# How changes to a two-helix minibinder play out against TsaE

The target is the tRNA threonylcarbamoyladenosine biosynthesis protein TsaE from Bacillota.

Target sequence: MMNSLTTRTALELQQAGEHLGQLAMGGEVIILSGELGAGKTTFAQGVARGLGVTDYVTSPTFTLIHTYHGRLTLVHCDFYRLKNLQEAMDIGFLDYLVSDSIVLIEWGEAYIELMPKDYLHITIEPHGEGRLLQVSEGNSVLEKWVSTWQS

Starting binder sequence: SPSSAGSNSPAARRLRRAYARQIRAKLREWRRVKRRLKRRGGTDPADNAALQRLVRETLELVRKRWDA

Backbone model:
């Protein structure tokens, strides 16, 4: 069974992220999938906003990890350029997995062995003029997020 | 709905914290070995073997923490 939600605009995509950030409890590890331009960074900016982060949130494609501090620490990762498991250790990714952070990982699919078994998946796909977000089952935060989203 | 992995019991939370401490200890050792390797020009076979061991051991601890 699949949870999903839809957005009609880039603003709504950011607002969906904001709603998730308001609901996050800490310790969530989320692989955020979608093609280039699907809106992964727009969504991450929303999550940061929902956490009360005041810093400008940018794509971490070249830096691999950015951290932001709000109600929870947001760890925003982009593994597109990650070369191997040793580099993940070098940049401190595993430290973030054992903290109370919320971890968002763009392009994390090739590195599932680094993820907790209960990692979560959000996929952003085109849907008319907007987006369809397909969401992992079995997590209470994501289930509440989907059930309370109003688009 | 399926229950999440791991219990919310105080005992389960203590076990997960104990694994987290062990993982952080492995990552401190990782950083020490990386610094030593860099000082020695990046090619020491014992240091490289230790890094490979640390990847395996750290991943095993991560999996144990998530199973607790």
């Amino acid at each position: 069974m699949m949870n999903s939600l839809t957005t009609r605009t880039a603003l709504e995509l950011q607002q969906a992220g904001e709603h998730l950030g308001q609901l996050a409890m800490g310790g969530e590890v989320i692989i955020l999938s979608g093609e280039l331009g699907a809106g992964k960074t727009t969504f991450a900016q929303g999550v940061a906003r929902g956490l009360g982060v005041t810093d400008y949130v940018t794509s971490p494609t070249f830096t691999l990890i950015h951290t932001y501090h709000g109600r929870l620490t947001l760890v925003h990762c982009d593994f597109y350029r990650l070369k191997n498991l040793q580099e993940a250790m070098d940049i401190g990714f595993l430290d973030y997995l054992v903290s109370d952070s919320i971890v968002l990982i763009e392009w994390g699919e090739a590195y599932i062995e680094l993820m907790p078994k209960d990692y979560l998946h959000i996929t952003i796909e085109p849907h008319g003029e907007g987006r369809l977000l397909q969401v992992s089952e079995g997590n209470s935060v994501l289930e509440k997020w989907v059930s309370t989203w109003q688009s | 709905s399926p229950s999440s992995a791991g219990s919310n019991s105080p005992a389960a939370r203590r076990l997960r914290r104990a694994y987290a401490r062990q993982i952080r200890a492995k990552l401190r050792e990782w950083r020490r070995v990386k610094r030593r390797l860099k000082r020695r020009g990046g090619t020491d076979p014992a240091d490289n073997a230790a890094l490979q061991r640390l990847v395996r051991e750290t991943l095993e601890l991560v999996r144990k923490r998530w199973d607790a």

Every structure and every outcome below is computed rather than measured, and any of the predicted effects on binding could be wrong.

## 1. Positions 34 and 65

This candidate puts glutamate in place of Lys34 on the binder's first helix and lysine in place of Arg65 on its second. It comes out behind in the prediction, and the starting design stays the parent. In the parent, Lys34 forms a salt bridge with the target's Asp90, and Arg65 lies against the target's Val98. With both mutations the model finds no placement it trusts. Glutamate would set a negative charge facing Asp90, a likely source of trouble, though the pair of mutations cannot be separated.

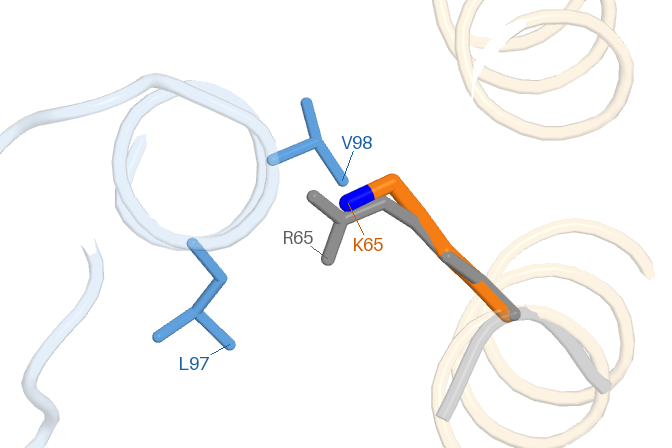
Lysine in place of Arg65, laid onto the earlier design's pose near target residues Leu97 and Val98, with the old side chain gray, the new one orange and the target's residues blue. Throughout, dashed lines are the polar contacts of just the one model drawn; the discussion ignores those that don't recur across predictions.

## 2. Positions 27, 64, 66 and 68

Here glutamate replaces Leu27 on helix 1, leucine replaces Lys64 and arginine replaces Trp66 on helix 2, and valine replaces Ala68 in the end loop. Predicted binding is far weaker, so the parent is unchanged. Leu27 had rested on the target's Met89, Leu94 and Asp95, and Trp66 on its Pro116; Lys64 and Ala68 had no lasting contact. The new binding pose is unreliable. Glutamate near Asp95 probably suffers from like charges, but the four mutations share the result.

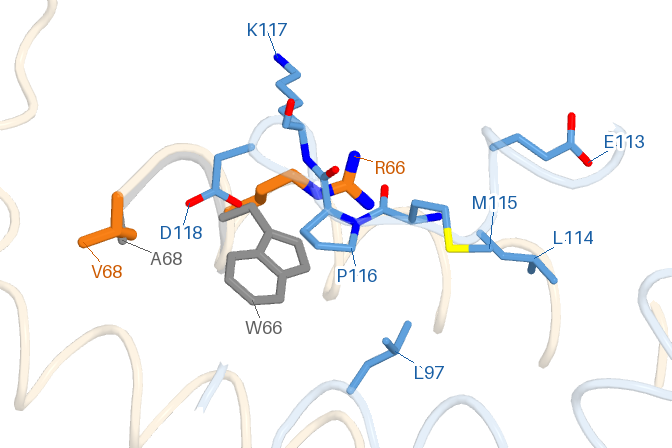
Arginine in place of Trp66 and valine in place of Ala68, laid onto the earlier design's pose, with target residues including Leu97, Pro116, Lys117 and Asp118.

## 3. Position 27

Glutamine in place of Leu27, alone, makes a far poorer predicted binder, and the parent stays. The position lies mid-helix 1, where leucine covers the target's Met89 and Leu94 and touches Asp95. With glutamine, the model no longer settles on a dependable pose. A plausible reading is that, in this parent, the polar side chain gives up greasy contact without enough in return.

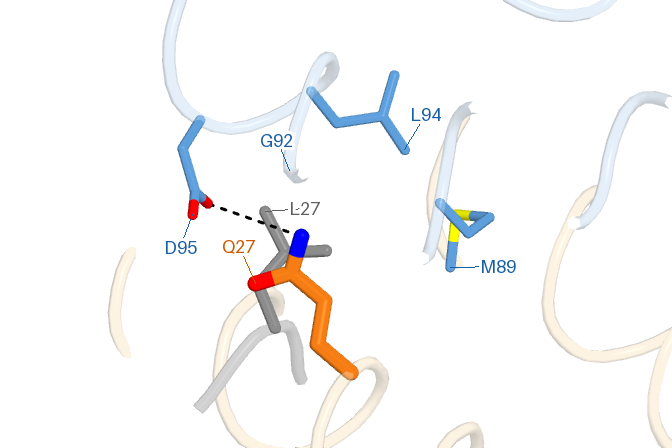
Glutamine in place of Leu27, near target residues Met89, Gly92, Leu94 and Asp95.

## 4. Positions 27, 51, 59 and 63

Phenylalanine replaces Leu27 on helix 1, while helix 2 takes alanine for Leu51, lysine for Leu59 and phenylalanine for Arg63. Predicted affinity falls a long way, and the parent is kept. Leu27 had its contacts with the target's Met89, Leu94 and Asp95. The others made only light contact: Leu51 with Gln86, Leu59 with Leu85, Glu113 and Leu114, and Arg63 with Glu113. None of these can be relied on in the new model. Lysine is a poor match for the leucines near position 59, but the damage cannot be assigned to one mutation.

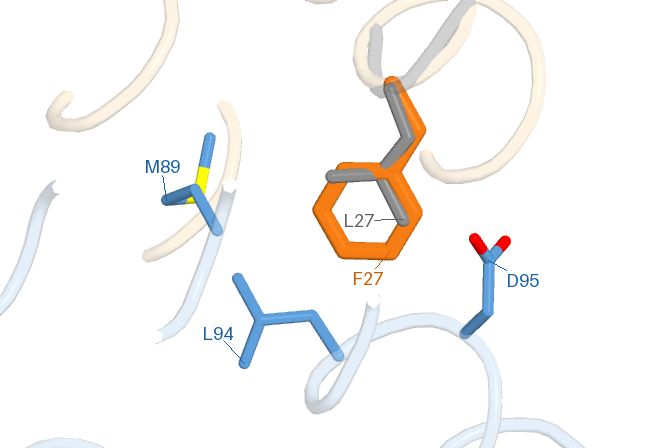
Phenylalanine in place of Leu27, laid onto the earlier design's pose near target residues Met89, Leu94 and Asp95.

## 5. Position 2

Leucine in place of Pro2, in the loop at the start of the binder, leaves predicted binding about the same, and the parent is not replaced. Neither side chain makes a lasting contact with the target, which probably explains the flat result.

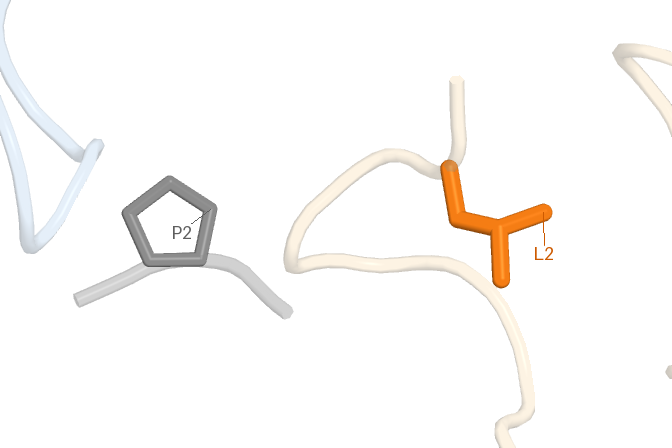
Leucine in place of Pro2, with the old binder laid onto the new pose and no target residue close enough to be drawn.

## 6. Positions 23, 54, 63 and 65

Methionine replaces Ile23 on helix 1; on helix 2, lysine replaces Leu54, phenylalanine replaces Arg63 and leucine replaces Arg65. The modelled interaction gets far weaker, and the parent holds. Ile23 and Arg65 had both leaned on the target's Val98, with Leu54 grazing Met89 and Arg63 grazing Glu113. The candidate has no trustworthy pose. Lysine for Leu54 brings charge towards a greasy methionine, a possible cost, but the blame stays shared.

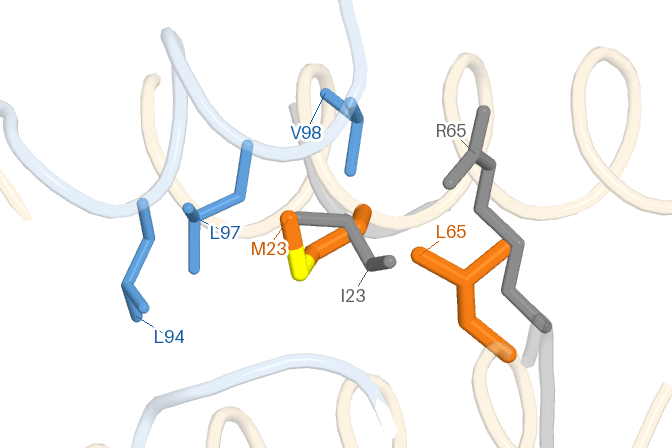
Leucine in place of Arg65 and methionine in place of Ile23, near target residues Leu94, Leu97 and Val98.

## 7. Positions 52, 54, 59 and 65

All four mutations fall on helix 2: phenylalanine for Gln52, proline for Leu54, alanine for Leu59 and tyrosine for Arg65. The candidate comes out far behind in the prediction, and the parent carries on. Arg65 had been in contact with the target's Val98, while the other three touched the target only lightly, at Gln86, Met89 and the Leu85 to Leu114 region respectively. No reliable interface remains. Proline tends to break helices, so it is the likeliest culprit, though not a proven one.

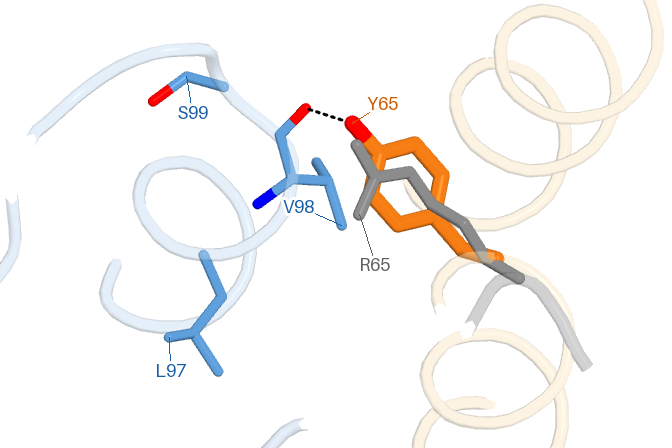
Tyrosine in place of Arg65, near target residues Leu97, Val98 and Ser99.

## 8. Positions 23 and 27

Tyrosine replaces Ile23 and arginine replaces Leu27, both on helix 1. Predicted affinity barely moves, so the parent is retained. Ile23's contact with the target's Val98 gives way to Tyr23 resting on Leu94 and Asp95 and hydrogen-bonding to Asp95. Arg27 swaps leucine's greasy contacts for a salt bridge with Asp95 and a hydrogen bond to the backbone of Met89. The binder shifts, and losses elsewhere include Asp67's salt bridge with the target's Lys117. The new polar contacts may simply offset what is lost.

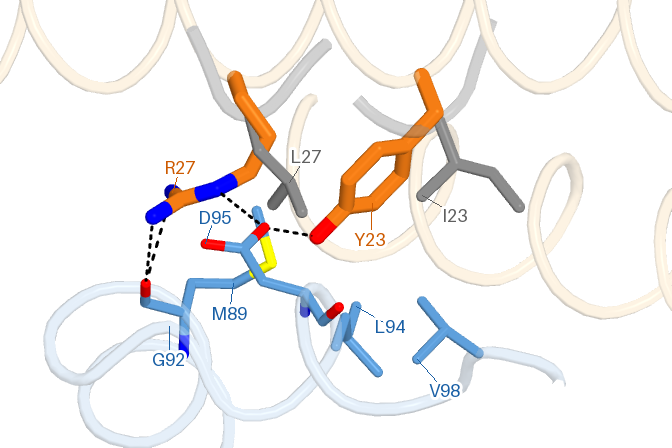
Arginine in place of Leu27 and tyrosine in place of Ile23, near target residues Met89, Leu94, Asp95 and Val98.

## 9. Position 55

Threonine in place of Val55 on helix 2 gives a predicted binder on a par with the parent, which stays. Val55 sits against the target's Met89; Thr55 keeps that contact and adds Leu85. Meanwhile the binder's Trp30 loses its hydrogen bond to Asp90. The two side chains are close in size, which may be why so little changes.

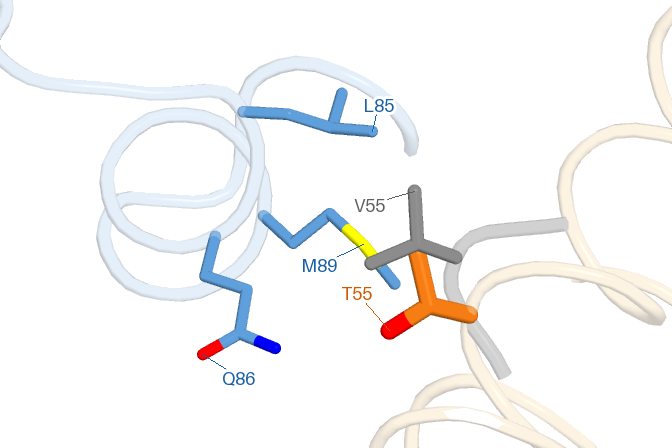
Threonine in place of Val55, near target residues Leu85, Gln86 and Met89.

## 10. Positions 30 and 66

Tyrosine replaces Trp30 on helix 1 and arginine replaces Trp66 near the end of helix 2. Predicted binding is far stronger, and this candidate becomes the parent, carrying both mutations forward. Trp30 had covered the target's Gln86, Met89 and Asp90, with a hydrogen bond to Asp90. Tyr30 still rests on Met89 and hydrogen-bonds to both Gln86 and Asp90. Arg66 keeps tryptophan's contact with Pro116 and reaches Met115 and Lys117 too. Tyrosine's mix of ring and hydroxyl seems to suit this mixed surface, but the gain belongs to the pair.

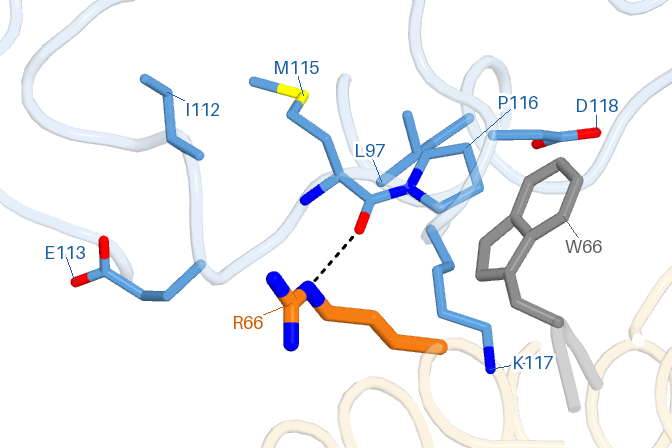
Arginine in place of Trp66, with target residues including Leu97, Glu113, Pro116, Lys117 and Asp118.

## 11. Positions 24 and 68

Tyrosine replaces Arg24 on helix 1 and glutamine replaces Ala68 in the end loop. The candidate is a far poorer predicted binder, and the parent is unchanged. Arg24 had lain against the target's Val98 and hydrogen-bonded to its backbone; Ala68 had no lasting contact. The model cannot place the new version dependably. Losing arginine's contacts may matter, but the second mutation leaves that open.

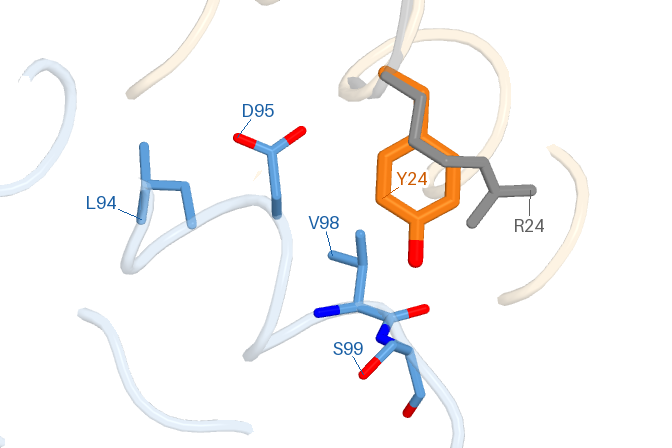
Tyrosine in place of Arg24, laid onto the earlier design's pose near target residues Leu94, Asp95, Val98 and Ser99.

## 12. Position 37

With tyrosine in place of Leu37 on helix 1, the prediction shows no real change, and the parent remains. The side chain has no lasting contact with the target before or after, so a neutral result is unsurprising.

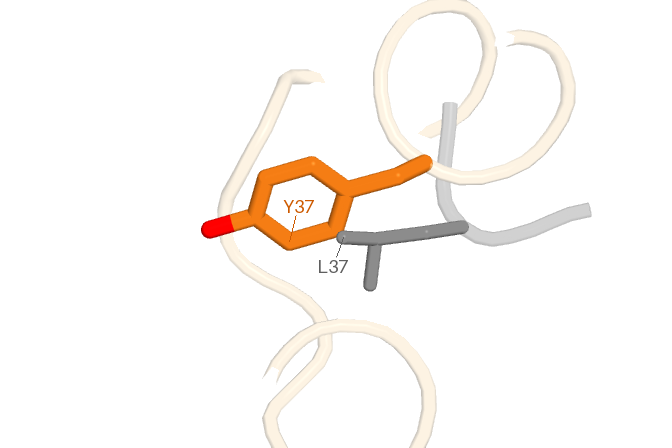
Tyrosine in place of Leu37, with no target residue close enough to be drawn.

## 13. Positions 34, 55, 59 and 66

Phenylalanine replaces Lys34 on helix 1, and helix 2 takes serine for Val55, methionine for Leu59 and glutamate for Arg66. The modelled interaction gets much weaker, and the parent stands. Lys34 had its salt bridge with the target's Asp90, Val55 lay on Gln86 and Met89, Leu59 on Leu85, and Arg66 on Met115, Pro116 and Lys117. None survives in a form the model trusts. Two positive charges disappear beside an acidic surface, a probable cost, but no single mutation can be singled out.

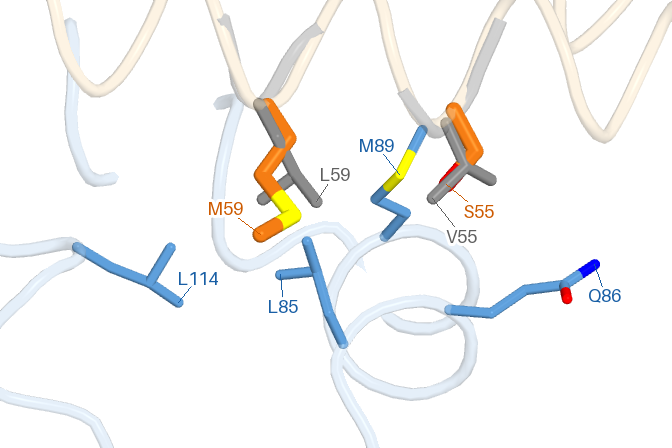
Serine in place of Val55 and methionine in place of Leu59, laid onto the earlier design's pose near target residues Leu85, Gln86, Met89 and Leu114.

## 14. Positions 27, 37, 38 and 65

Glutamine replaces Leu27, tyrosine replaces Leu37 and valine replaces Lys38 on helix 1, with tyrosine for Arg65 on helix 2. This candidate comes out ahead in the prediction and becomes the parent, with all four mutations kept. Gln27 trades leucine's greasy contacts for a hydrogen bond to the target's Asp95. Tyr65 keeps the contact with Val98 and adds a hydrogen bond to its backbone. Positions 37 and 38 stay clear of the target. The binder also shifts: its Asn48 now hydrogen-bonds to Gln86 and Leu51 lies against it, while Ala20 and Ile23 lose Val98. Glutamine may be tolerated here because the surroundings have changed, but the contacts do not show which mutation brings the gain.

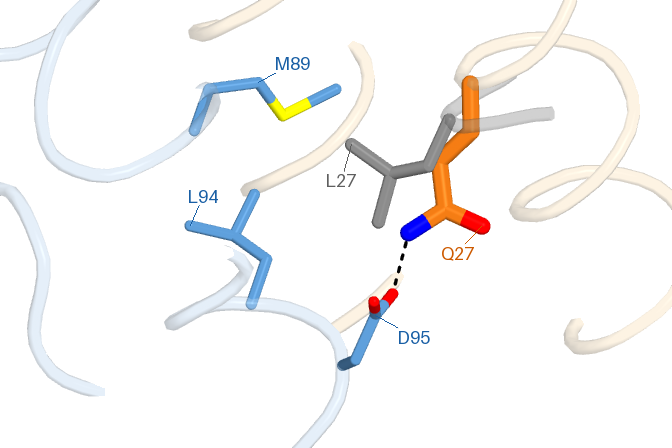
Glutamine in place of Leu27, near target residues Met89, Leu94 and Asp95.

## 15. Position 66

Tryptophan in place of Arg66, alone on helix 2, drops predicted affinity sharply, and the parent is kept. Arg66 had formed a salt bridge with the target's Asp118, hydrogen-bonded to the backbone of Gly27 and Leu97, and rested on Pro116. Trp66 still covers Pro116 and adds Val29 and Leu97, but the salt bridge and those hydrogen bonds are gone. A neutral ring cannot replace arginine's charge beside Asp118, which is probably the main loss.

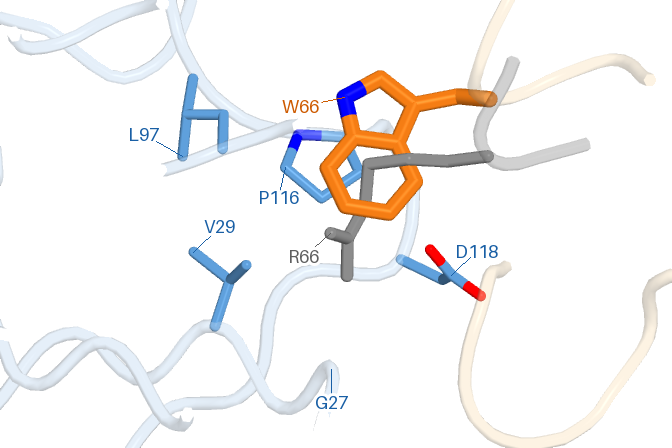
Tryptophan in place of Arg66, near target residues Gly27, Val29, Leu97, Pro116 and Asp118.

## 16. Positions 30 and 52

Isoleucine replaces Tyr30 on helix 1 and glutamate replaces Gln52 on helix 2. Predicted binding is far weaker, so the parent does not change. Tyr30 had rested on the target's Met89 and Asp90, with hydrogen bonds to Asp90 and to the backbone of Gln86; Gln52 only skimmed Gln86. The candidate's pose is not dependable. Isoleucine's side chain cannot hydrogen-bond, a likely handicap here, though Glu52 may contribute.

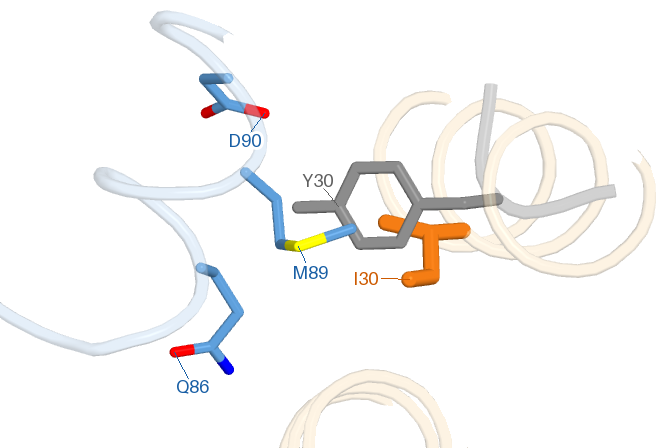
Isoleucine in place of Tyr30, near target residues Gln86, Met89 and Asp90.

## 17. Positions 23, 30, 51 and 59

Tyrosine replaces Ile23 and asparagine replaces Tyr30 on helix 1; arginine replaces Leu51 and tryptophan replaces Leu59 on helix 2. The candidate is a poorer predicted binder, and the parent stays. There are gains: Tyr23 hydrogen-bonds to the target's Asp95, Arg51 forms a salt bridge with Asp90, and Trp59 spreads over Leu85, Phe93, Leu94, Leu97 and Leu114. Against them, Asn30 keeps only Met89, and in the shifted pose Gln27 loses Asp95 and Asn48 loses Gln86. Losing tyrosine's hydrogen bonds may hurt, but the contacts alone do not settle why the losses outweigh the gains.

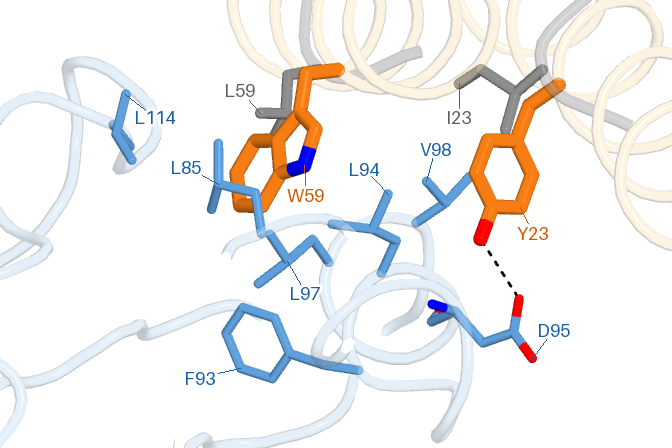
Tryptophan in place of Leu59 and tyrosine in place of Ile23, with target residues including Phe93, Leu94, Asp95, Val98 and Leu114.

## 18. Position 20

Leucine in place of Ala20 on helix 1 strengthens predicted binding, and the candidate becomes the parent with this mutation added. Ala20 had no lasting contact in the previous parent, whereas Leu20 rests on the target's Val98. Val55 gives up its contact with Gln86. The longer greasy side chain probably helps by covering a greasy residue that alanine leaves exposed.

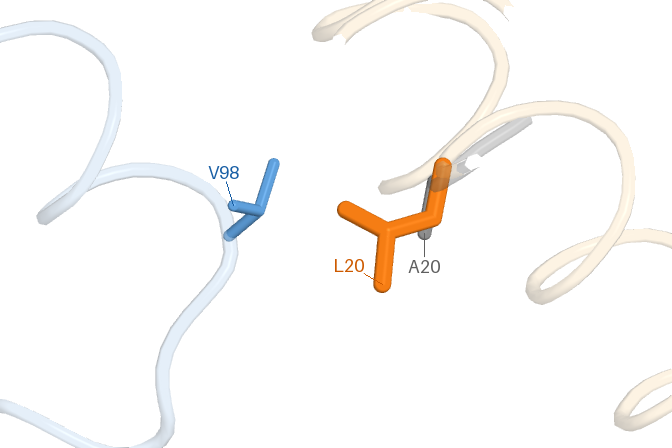
Leucine in place of Ala20, near target residue Val98.

## 19. Positions 30, 51, 52 and 65

Glutamine replaces Tyr30 on helix 1, and helix 2 takes phenylalanine for Leu51, arginine for Gln52 and glutamine for Tyr65. Predicted affinity falls steeply, and the parent is retained. Tyr30 had contacted the target's Met89, Asp90 and the backbone of Gln86; Leu51 lay on Gln86, and Tyr65 on Val98 with a hydrogen bond to its backbone. The model loses a reliable pose. Two aromatic rings that touch greasy residues are removed, a plausible cost, but the mutations cannot be told apart.

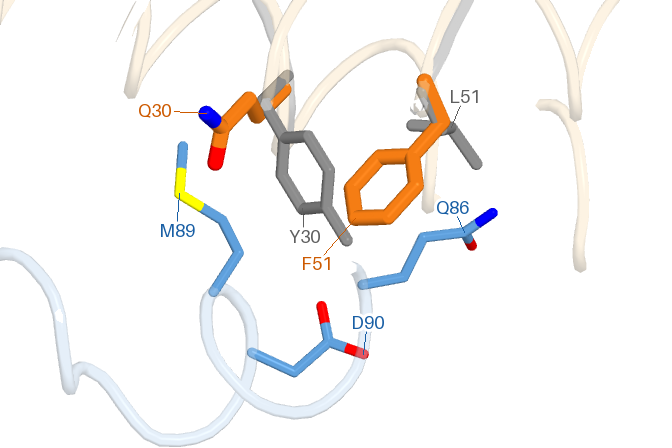
Phenylalanine in place of Leu51 and glutamine in place of Tyr30, laid onto the earlier design's pose near target residues Gln86, Met89 and Asp90.

## The best design and what this target wants

The best design is the candidate from trial 18, predicted to bind far better than the start. It carries Leu20, Gln27, Tyr30, Tyr37, Val38, Tyr65 and Arg66.

Final binder sequence: SPSSAGSNSPAARRLRRAYLRQIRAKQREYRRVKRRYVRRGGTDPADNAALQRLVRETLELVRKYRDA

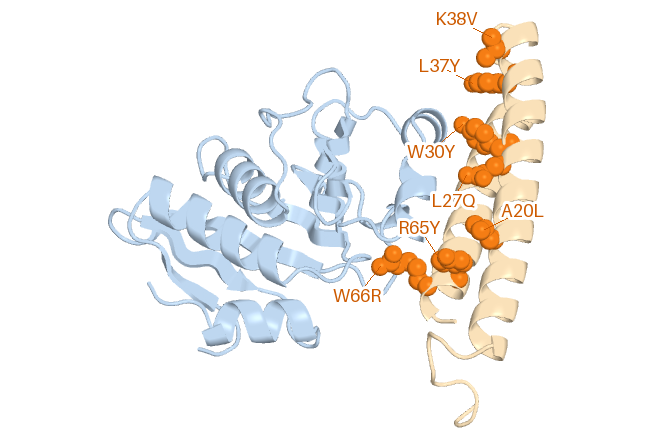
The whole final complex, with the target pale blue, the binder pale orange and the side chains that differ from the start shown as orange spheres.

The predictions favor a binder that covers the target's greasy residues while answering the acids around them. The clearest lessons come from mutations tested alone. Position 66 wants arginine, which pairs with Asp118 and lies on Pro116; tryptophan covers more greasy surface yet falls far behind. Position 20 favors leucine over alanine, against Val98.

Position 30 appears to want tyrosine, which combines contact with Met89 and hydrogen bonds to Asp90 and the backbone of Gln86. Isoleucine, asparagine and glutamine all fare worse there, though always alongside other mutations. Tyrosine at 65 also sits in the best design, touching Val98 and its backbone, but it failed in the company of a helix-breaking proline, and its own share of the gain is unknown.

Position 27 depends on its surroundings: glutamine alone is far worse in the starting design, yet it belongs to the best one, where it hydrogen-bonds to Asp95. On helix 2, small or greasy side chains suit position 55, where valine and threonine are about equal, and leucine remains the choice at 51 and 59, where every replacement came in a losing group. Lysine at 34 keeps its salt bridge with Asp90.

The predictions advise against negative charge at 27, 34 or 66, near the target's acids, and against proline within helix 2, although each was tried only in combination. Positions 2 and 37 make no lasting contact, and the single mutations there changed little, so effort is better spent on the residues facing the target.